Designing a minibinder for a hymenopteran adipose-secreted signaling protein

The site on adipose-secreted signaling protein from Hymenoptera poses a problem of mixed chemistry. Aromatic and aliphatic side chains lie among basic residues and exposed backbone, so a binder has to cover greasy surface without leaving polar groups stranded. The starting point was a helical minibinder of 66 residues. All structures and binding outcomes here came from computation, and none was measured.

Target sequence: MGDKEHHVHFSGGSGLTFNNIMIQPQRHGFLDAHLGFLQLHHRYHMEFSIPWNTCIHNENKTKPAAVIEDTGNPNCKIIDFTVEKDDLKLKVELLAYQEFLKEAVRVKCCESGAPLTVTLKARVLGKDKGTPVLKNGVRSIAIEADDDDDLSD

Starting binder: GESSREIFRRLLEQYRPRMSARALELMRREGEKLARQYPNLAEGDVAFEAGVFYMQANQQAEEENQ

The two are predicted to dock like this:
């Protein structure tokens, strides 16, 4: 029995895995990112890494690897990405506009043309539920005004 | 009505047959943290996080066992 315990976390919180955005493969080219709870009408930036080798076949790349595919979705878009070793690091902007969020972003592998779709999933708590504790890499950057829809009154 | 803690504990029993003792301990701890922070969640909100905790707990327990 190899009884080697080398579980080392660099997180200062309550267990590294549970406070991180969980990336769950669904099928080839499709991943879910589980964001936990967000607050209604907040606009967020979030950063996370996805496995490079799951969606893109070039593991030893020396050239540009991916392009962002614009979905035209004003509530969710990739705002930056970095390709590192075996990972694609994404920065995404997301507006928490409804109770359950299921928003897709897409990149395409330049070498193979293969698309990668990441579906961001979250539950949104109303203003009266307090401030949710956010996953590592998630930050609120703005609160959208509720009365933008009422300006004509 | 059911508190978040009561909902989570009920859901946890549904997951128990598919979990090692270590994974179950990890999931239970995360559920207690959730319930302390959000005592009044709807069942759908608790279930959403429980599913994620389940996957994470199994992964963590497997990593510890290697």
């Amino acid at each position: 029995m190899g009884d080697k315990e080398h579980h080392v976390h660099f997180s200062g919180g309550s267990g590294l895995t549970f406070n991180n955005i969980m990336i769950q493969p669904q099928r080839h080219g499709f991943l879910d990112a589980h964001l936990g709870f967000l607050q209604l009408h907040h606009r967020y930036h979030m950063e996370f890494s996805i496995p490079w080798n799951t969606c893109i076949h070039n593991e030893n790349k020396t050239k540009p690897a991916a392009v962002i595919e614009d979905t035209g979705n004003p509530n969710c878009k990739i705002i930056d990405f970095t390709v590192e070793k075996d990972d694609l690091k994404l920065k995404v902007e997301l507006l928490a506009y409804q109770e359950f969020l299921k928003e897709a972003v897409r990149v395409k592998c330049c070498e193979s043309g293969a698309p990668l779709t990441v579906t961001l999933k979250a539950r949104v708590l109303g203003k009266d539920k307090g401030t949710p504790v956010l996953k590592n890499g998630v930050r609120s950057i703005a609160i959208e005004a509720d009365d933008d829809d009422d300006l004509s009154d | 009505g059911e508190s978040s803690r009561e909902i989570f504990r009920r859901l946890l029993e549904q997951y128990r047959p598919r979990m090692s003792a270590r994974a179950l301990e990890l999931m239970r701890r995360e559920g207690e943290k959730l319930a302390r922070q959000y005592p009044n969640l709807a069942e759908g909100d608790v279930a959403f996080e429980a599913g994620v905790f389940y996957m994470q707990a199994n992964q963590q327990a497997e990593e510890e066992n290697q």

Each variant was made from the best design so far, the baseline, and compared with it. Changes always refer to the binder.

1. A57Y put a phenol ring in helix 3, where the alanine's methyl group had rested against target Phe18. Predicted binding was much weaker, and the change was dropped. No reliable pose emerged, but a plausible reading is that the helix lay too close to Phe18 to admit a large side chain.

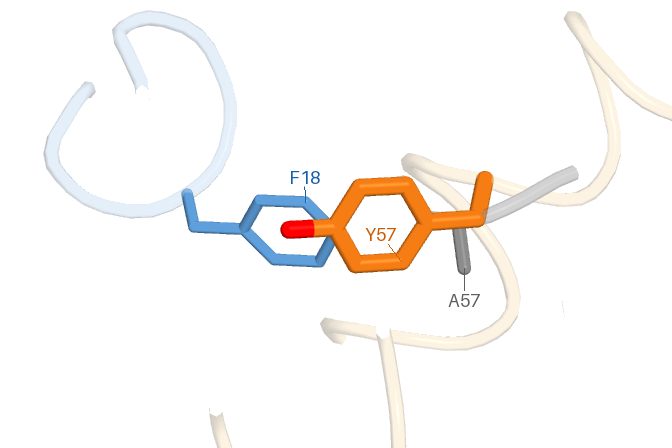
A57Y placed on the baseline pose beside target Phe18, with the old side chain gray, the new one orange and target residues blue. Only one of the repeated predictions is pictured each time, with dashes for its possible hydrogen bonds; the text goes by what most predictions agree on, which may be fewer bonds.

2. Y38W/V52R altered a loop and helix 3. Tyr38 had packed against target Phe37, Leu125 and Pro132 and hydrogen-bonded to the backbone of Val133, while Val52 had met target Met22 and His34. Predicted affinity fell sharply, and the baseline stood. The complex could not be modelled with confidence. Tryptophan lacks tyrosine's hydroxyl and arginine brings charge to a packing position, so either could have been responsible.

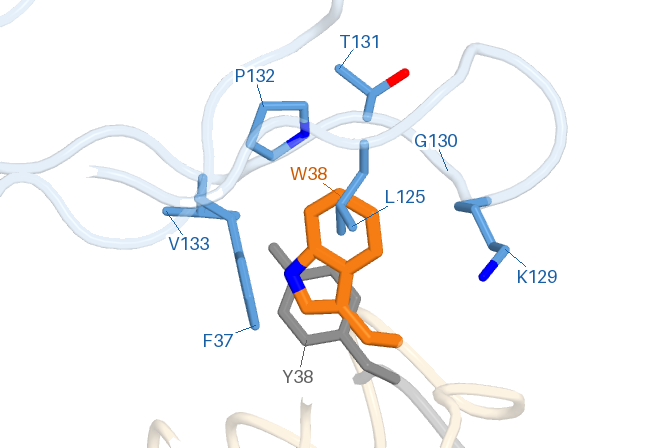
Y38W with target Phe37, Leu125, Pro132 and Val133.

3. E49W/F53W introduced tryptophans on successive turns of helix 3. Glu49 had lain against target Phe37 and formed a salt bridge with Lys135, and Phe53 had touched target Phe18. The pair was discarded after a large predicted loss. With no dependable pose to inspect, I could only suspect the missing acid, the added bulk or both.

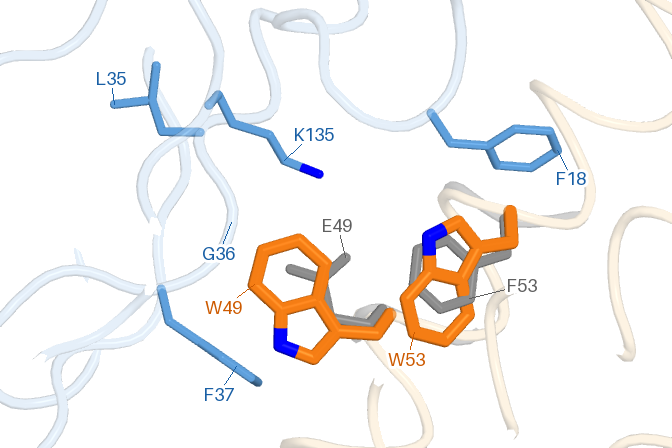
E49W/F53W placed on the baseline pose near target Phe18, Phe37 and Lys135.

4. E49K/F53L reversed the charge facing target Lys135 and replaced the ring beside target Phe18 with an aliphatic group. This variant came out far behind in the prediction and was not kept. Its placement was uncertain. Both variants at these positions had removed the salt bridge and the phenylalanine, so their contributions could not be separated.

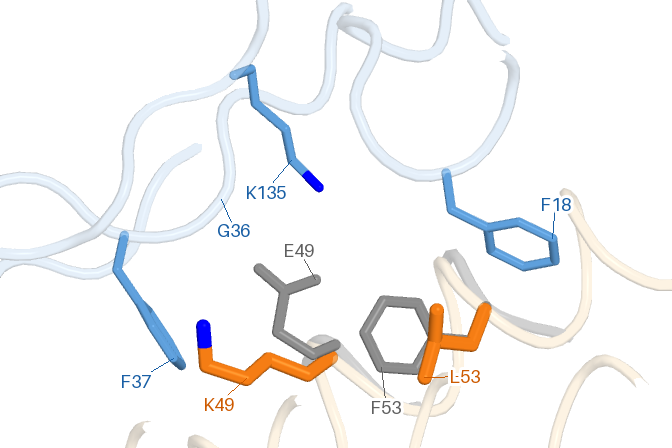
E49K/F53L placed on the baseline pose near target Phe18, Phe37 and Lys135.

5. R28E/Q37K changed the charges on helix 2. Arg28 had made no lasting contact with the target, whereas Gln37 had leaned on target Val133. The modelled interaction got stronger, and this became the baseline. Glu28 stayed clear of the interface, Lys37 still met Val133, and binder Leu34 now reached target Phe37. Better seating of the helix might explain the gain, though neither change could be credited alone.

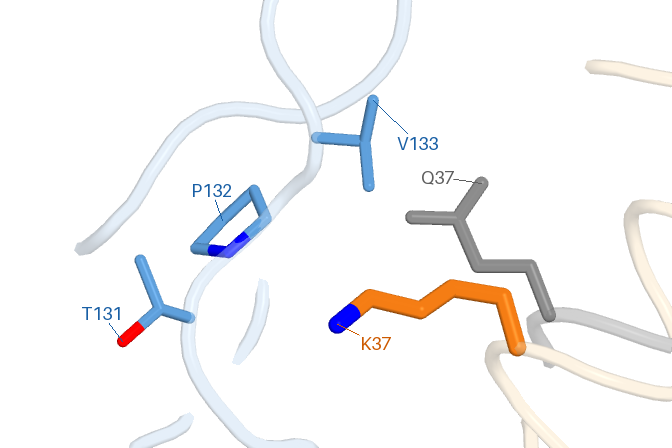
Q37K with target Thr131, Pro132 and Val133.

6. A21E/F48Y added an acid to helix 2 and a hydroxyl to helix 3. Ala21 had been off the interface, while Phe48 had lain across target Gly36, Lys121, Ala122 and Arg123. Predicted affinity rose, and both changes were carried forward. Tyr48 remained against Gly36 and Arg123 and hydrogen-bonded to the backbone of Lys121, and binder Leu26 regained contact with target Phe18. A ring with a polar tip probably suited this exposed backbone, although Glu21 could have helped without touching the target.

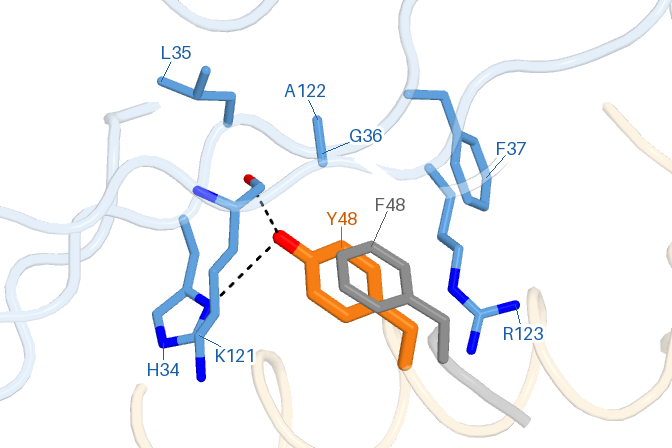
F48Y with target Gly36, Lys121, Ala122 and Arg123.

7. V52T/Q59V acted on helix 3, where Val52 had packed against target Met22 and His34 and Gln59 had only grazed Met22. The modelled interaction became much weaker, so neither change was retained. The binder had moved: Thr52 now met target Phe37 and hydrogen-bonded to Lys135, Val59 reached target Val133, and binder Leu26 and Ala57 left target Phe18. The new contacts apparently did not repay the loss of the original packing.

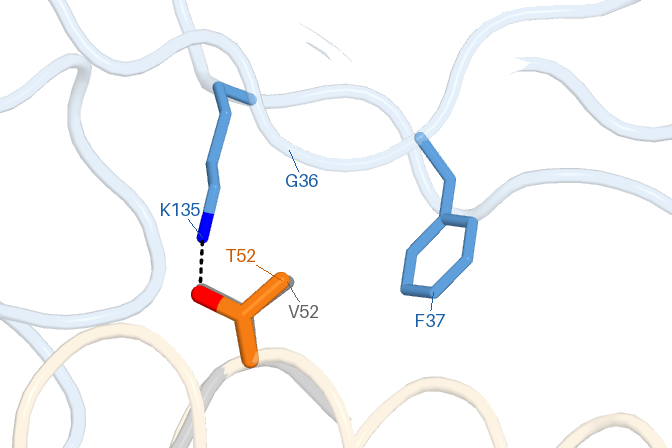
V52T with target Gly36, Phe37 and Lys135, the earlier binder superimposed on the variant's pose.

8. Y38E/V52I replaced the loop tyrosine that had covered target Phe37, Leu125 and Pro132, and enlarged the valine beside target Met22 and His34. The result was a large predicted loss, leaving the baseline unchanged. No convincing pose was found. An acid in that nonpolar pocket seemed the likelier problem, but even the conservative isoleucine could not be cleared.

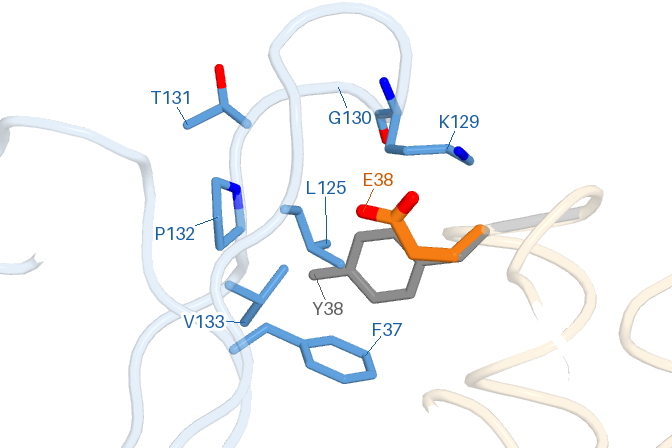
Y38E placed on the baseline pose among target Phe37, Leu125, Pro132 and Val133.

9. E30T/L34F changed helix 2, where Glu30 had rested on target Phe18 and Leu34 on target Phe37. Predicted binding was far weaker, and the pair was set aside. The pose shifted, with Thr30 losing steady contact and Phe34 staying on Phe37. Binder Tyr38 left target Phe37 and Leu125, and binder Leu26 left Phe18, despite new contacts such as a hydrogen bond between Gln59 and target Gln24. The larger ring may have displaced Tyr38, or threonine may have been too short to reach Phe18.

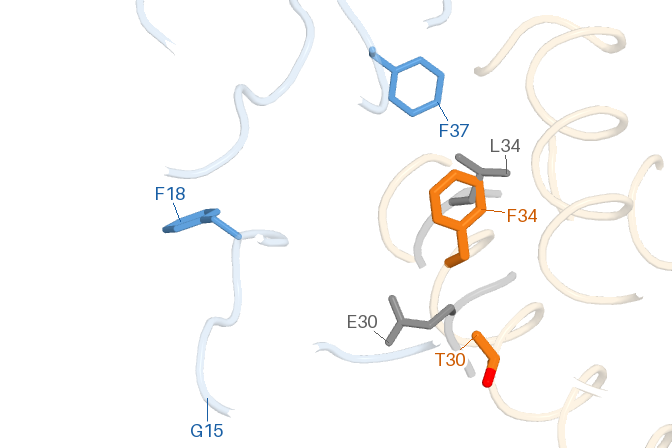
E30T/L34F with target Gly15, Phe18 and Phe37.

10. E64I removed an acid near the end of helix 3 that had only brushed target Ser14. Predicted affinity fell, and the glutamate stayed. Ile64 found no steady partner, while binder Phe53 picked up contact with target Phe18. These contacts did not explain the loss.

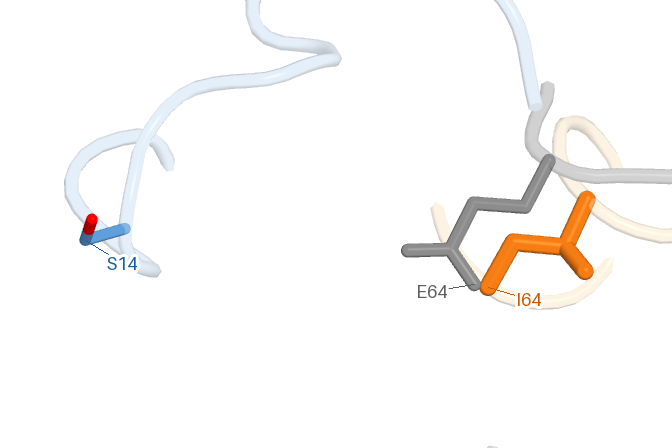
E64I near target Ser14.

11. L26W/A57Y enlarged residues in helices 2 and 3 that had both touched target Phe18. The variant finished far behind in the prediction and was dropped. It had no trustworthy pose. Since A57Y alone had already brought a large predicted loss, little could be learned about Trp26.

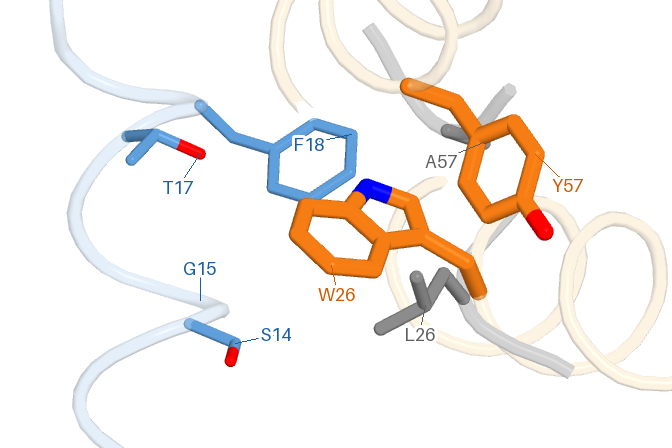
L26W/A57Y placed on the baseline pose near target Ser14, Thr17 and Phe18.

12. M55T/A57L shortened the methionine that had lain on target Met22 and Gln24 and lengthened the alanine against target Phe18. Predicted affinity dropped steeply, and the baseline held. The binding mode was unresolved. Crowding at position 57 again fitted, though threonine's shorter reach and lower helix propensity could also have mattered.

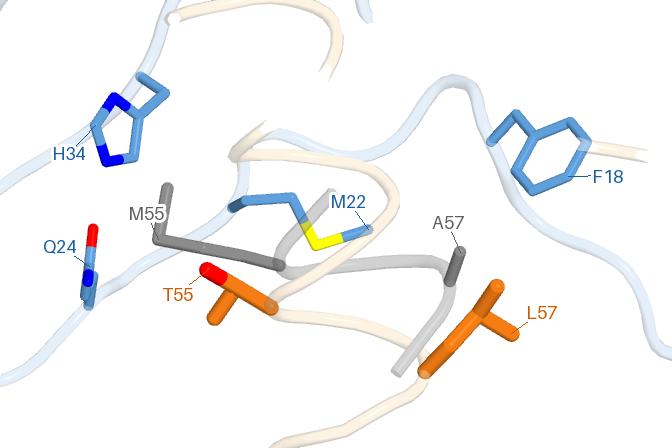
M55T/A57L with target Phe18, Met22, Gln24 and His34.

13. D45M/Q56Y replaced polar residues in helix 3. Asp45 had touched target Phe37 and formed a salt bridge with Arg123, and Gln56 had packed against target Phe18 and Met22. The modelled interaction got much weaker, and the changes went no further. The prediction settled on no clear pose. Methionine could not have kept the salt bridge, and tyrosine may have crowded Phe18.

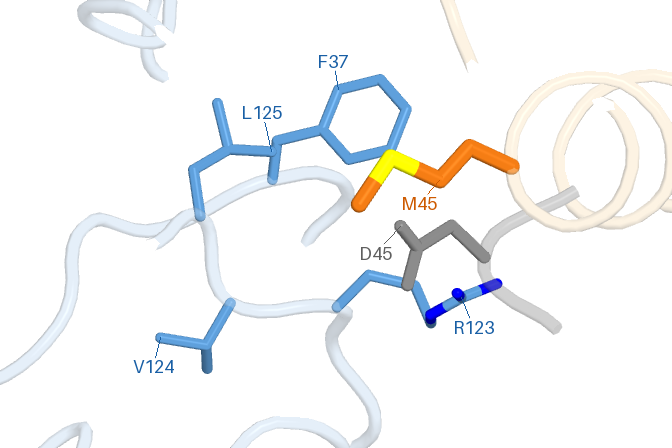
D45M with target Phe37, Arg123 and Leu125.

14. Y48R/A57K introduced positive charges into helix 3. Tyr48 had contacted target Gly36, Arg123 and the Lys121 backbone, and Ala57 had met target Phe18. Predicted binding weakened greatly, so the baseline remained. Without a credible pose, the likely causes were repulsion from Arg123, loss of the aromatic ring or, once more, excess bulk at position 57.

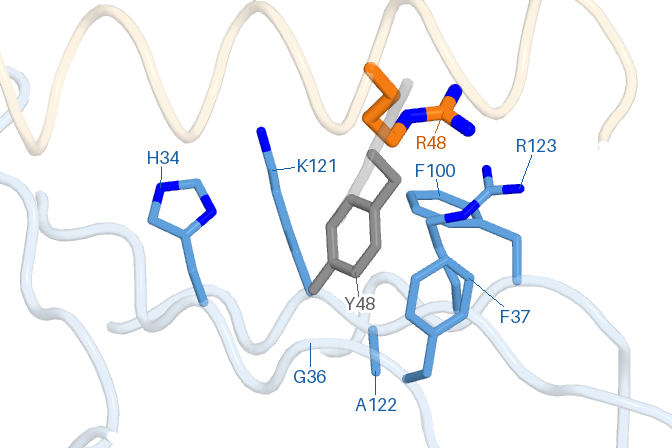
Y48R with target Gly36, Phe100, Lys121 and Arg123.

15. G44E added a side chain at the start of helix 3, where the glycine backbone had hydrogen-bonded to target Arg123. This produced a predicted gain and became the new baseline. Glu44 only grazed Arg123, but binder Asp45 now reached target Leu125 and binder Tyr48 reached target Phe100. Glutamate may have steadied the first helical turn and complemented the nearby positive charge, even without a salt bridge.

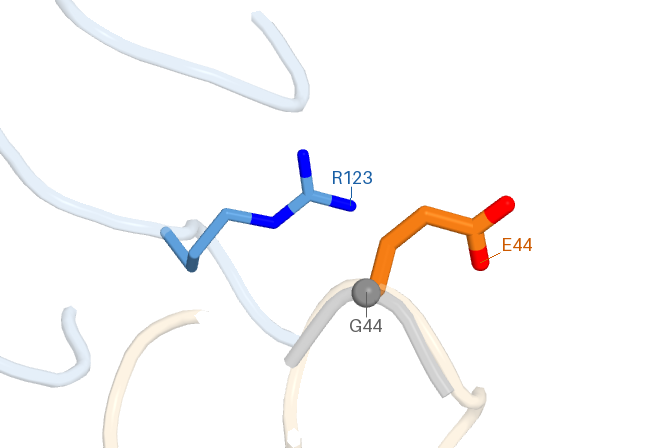
G44E beside target Arg123.

16. M55L put a branched side chain in helix 3 in place of the methionine, which by then lay against target Gln24 and His34. Predicted binding was essentially unchanged, and methionine was retained. Leu55 kept Gln24 but lost His34, suggesting that the latter contact contributed little.

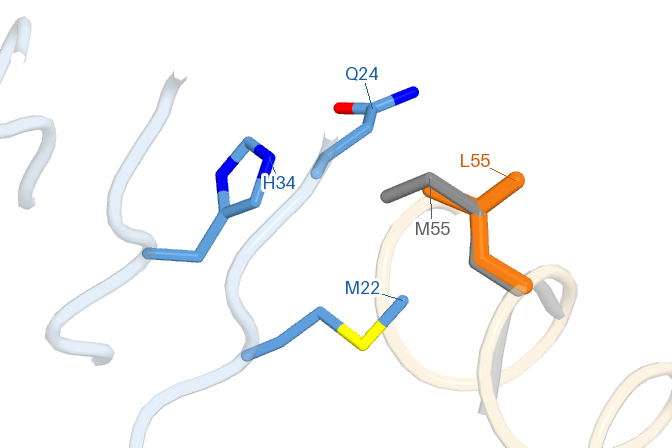
M55L with target Met22, Gln24 and His34.

17. L41F/Q60H placed rings in the loop and helix 3. Leu41 had packed against target Phe37 and Leu125, while Gln60 had scarcely touched target Ser14. Predicted affinity fell a long way, and the pair was rejected. Phe41 kept the same partners, and His60 met target Leu16 and Phe18 and hydrogen-bonded to the Thr17 backbone. However, binder Asn40 lost its backbone hydrogen bond to target Lys129, and the contacts gained with G44E disappeared. The extra bulk may have unsettled the loop and the start of helix 3.

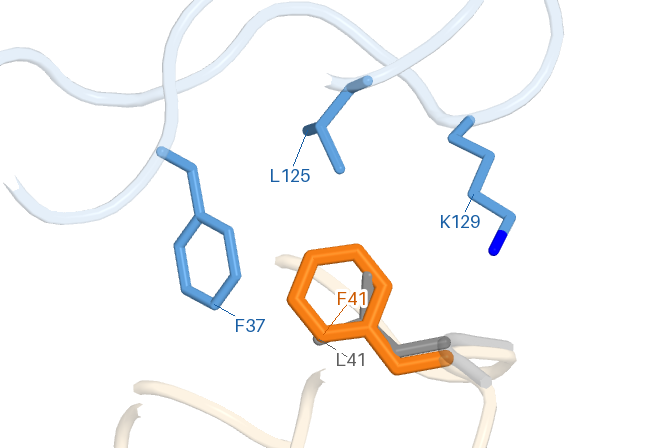
L41F with target Phe37, Leu125 and Lys129.

18. R9E/A42S changed residues in helix 1 and the loop, neither of which had made steady contact with the target. The variant came out about level in the prediction and was not adopted. Glu9 remained off the interface, Ser42 brushed target Arg123, and binder Asp45 lost target Leu125. Extra negative charge thus seemed to be no general remedy.

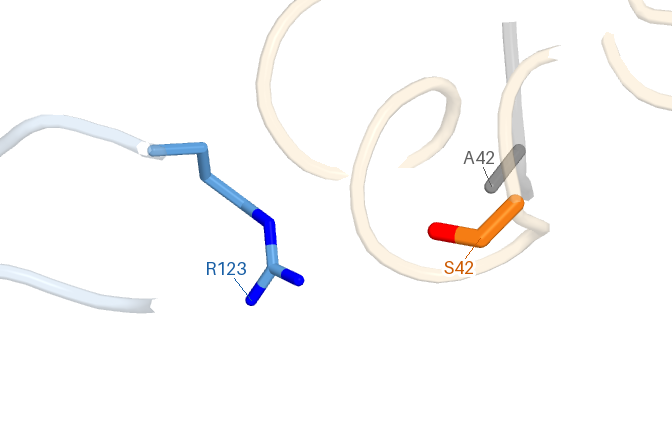
A42S near target Arg123.

The best design was variant 15, carrying A21E/R28E/Q37K/G44E/F48Y. Its predicted binding was much stronger than that of the starting binder, and its interface was modelled with confidence.

Final binder: GESSREIFRRLLEQYRPRMSERALELMEREGEKLARKYPNLAEEDVAYEAGVFYMQANQQAEEENQ

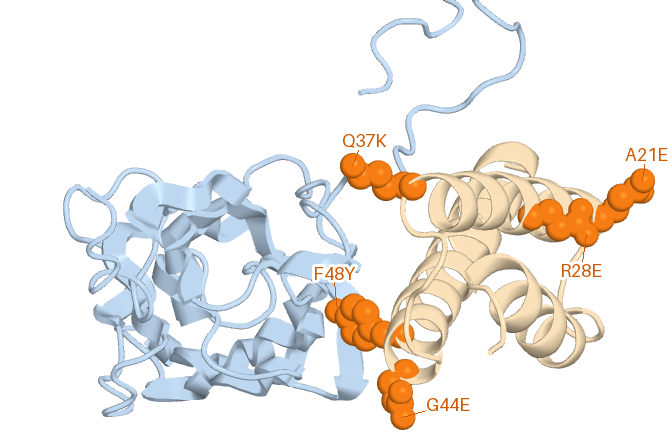
The final complex, with the target pale blue, the binder pale orange and side chains that differ from the start shown as orange spheres.

For this target, the predictions favored close nonpolar packing bordered by well-placed polar groups. Binder Leu34, Tyr38 and Leu41 covered target Phe37, with Tyr38 also bonding to the Val133 backbone. Binder Leu26, Glu30, Gln56 and a small Ala57 surrounded target Phe18, while Val52 and either methionine or leucine at position 55 covered the target strands around Met22, Gln24 and His34. The preferred design had tyrosine at position 48 to bond with the target's Lys121 backbone, acids at 45 and 49 to pair with target Arg123 and Lys135, and glutamates at 44 and 64.

The predictions argued against enlarging binder Ala57, crowding target Phe18 or Phe37, replacing Tyr38 or Val52, and removing the salt bridges or facing the target's basic residues with positive charge. Most of those warnings rested on paired changes, so they applied more firmly to the combinations than to any single residue.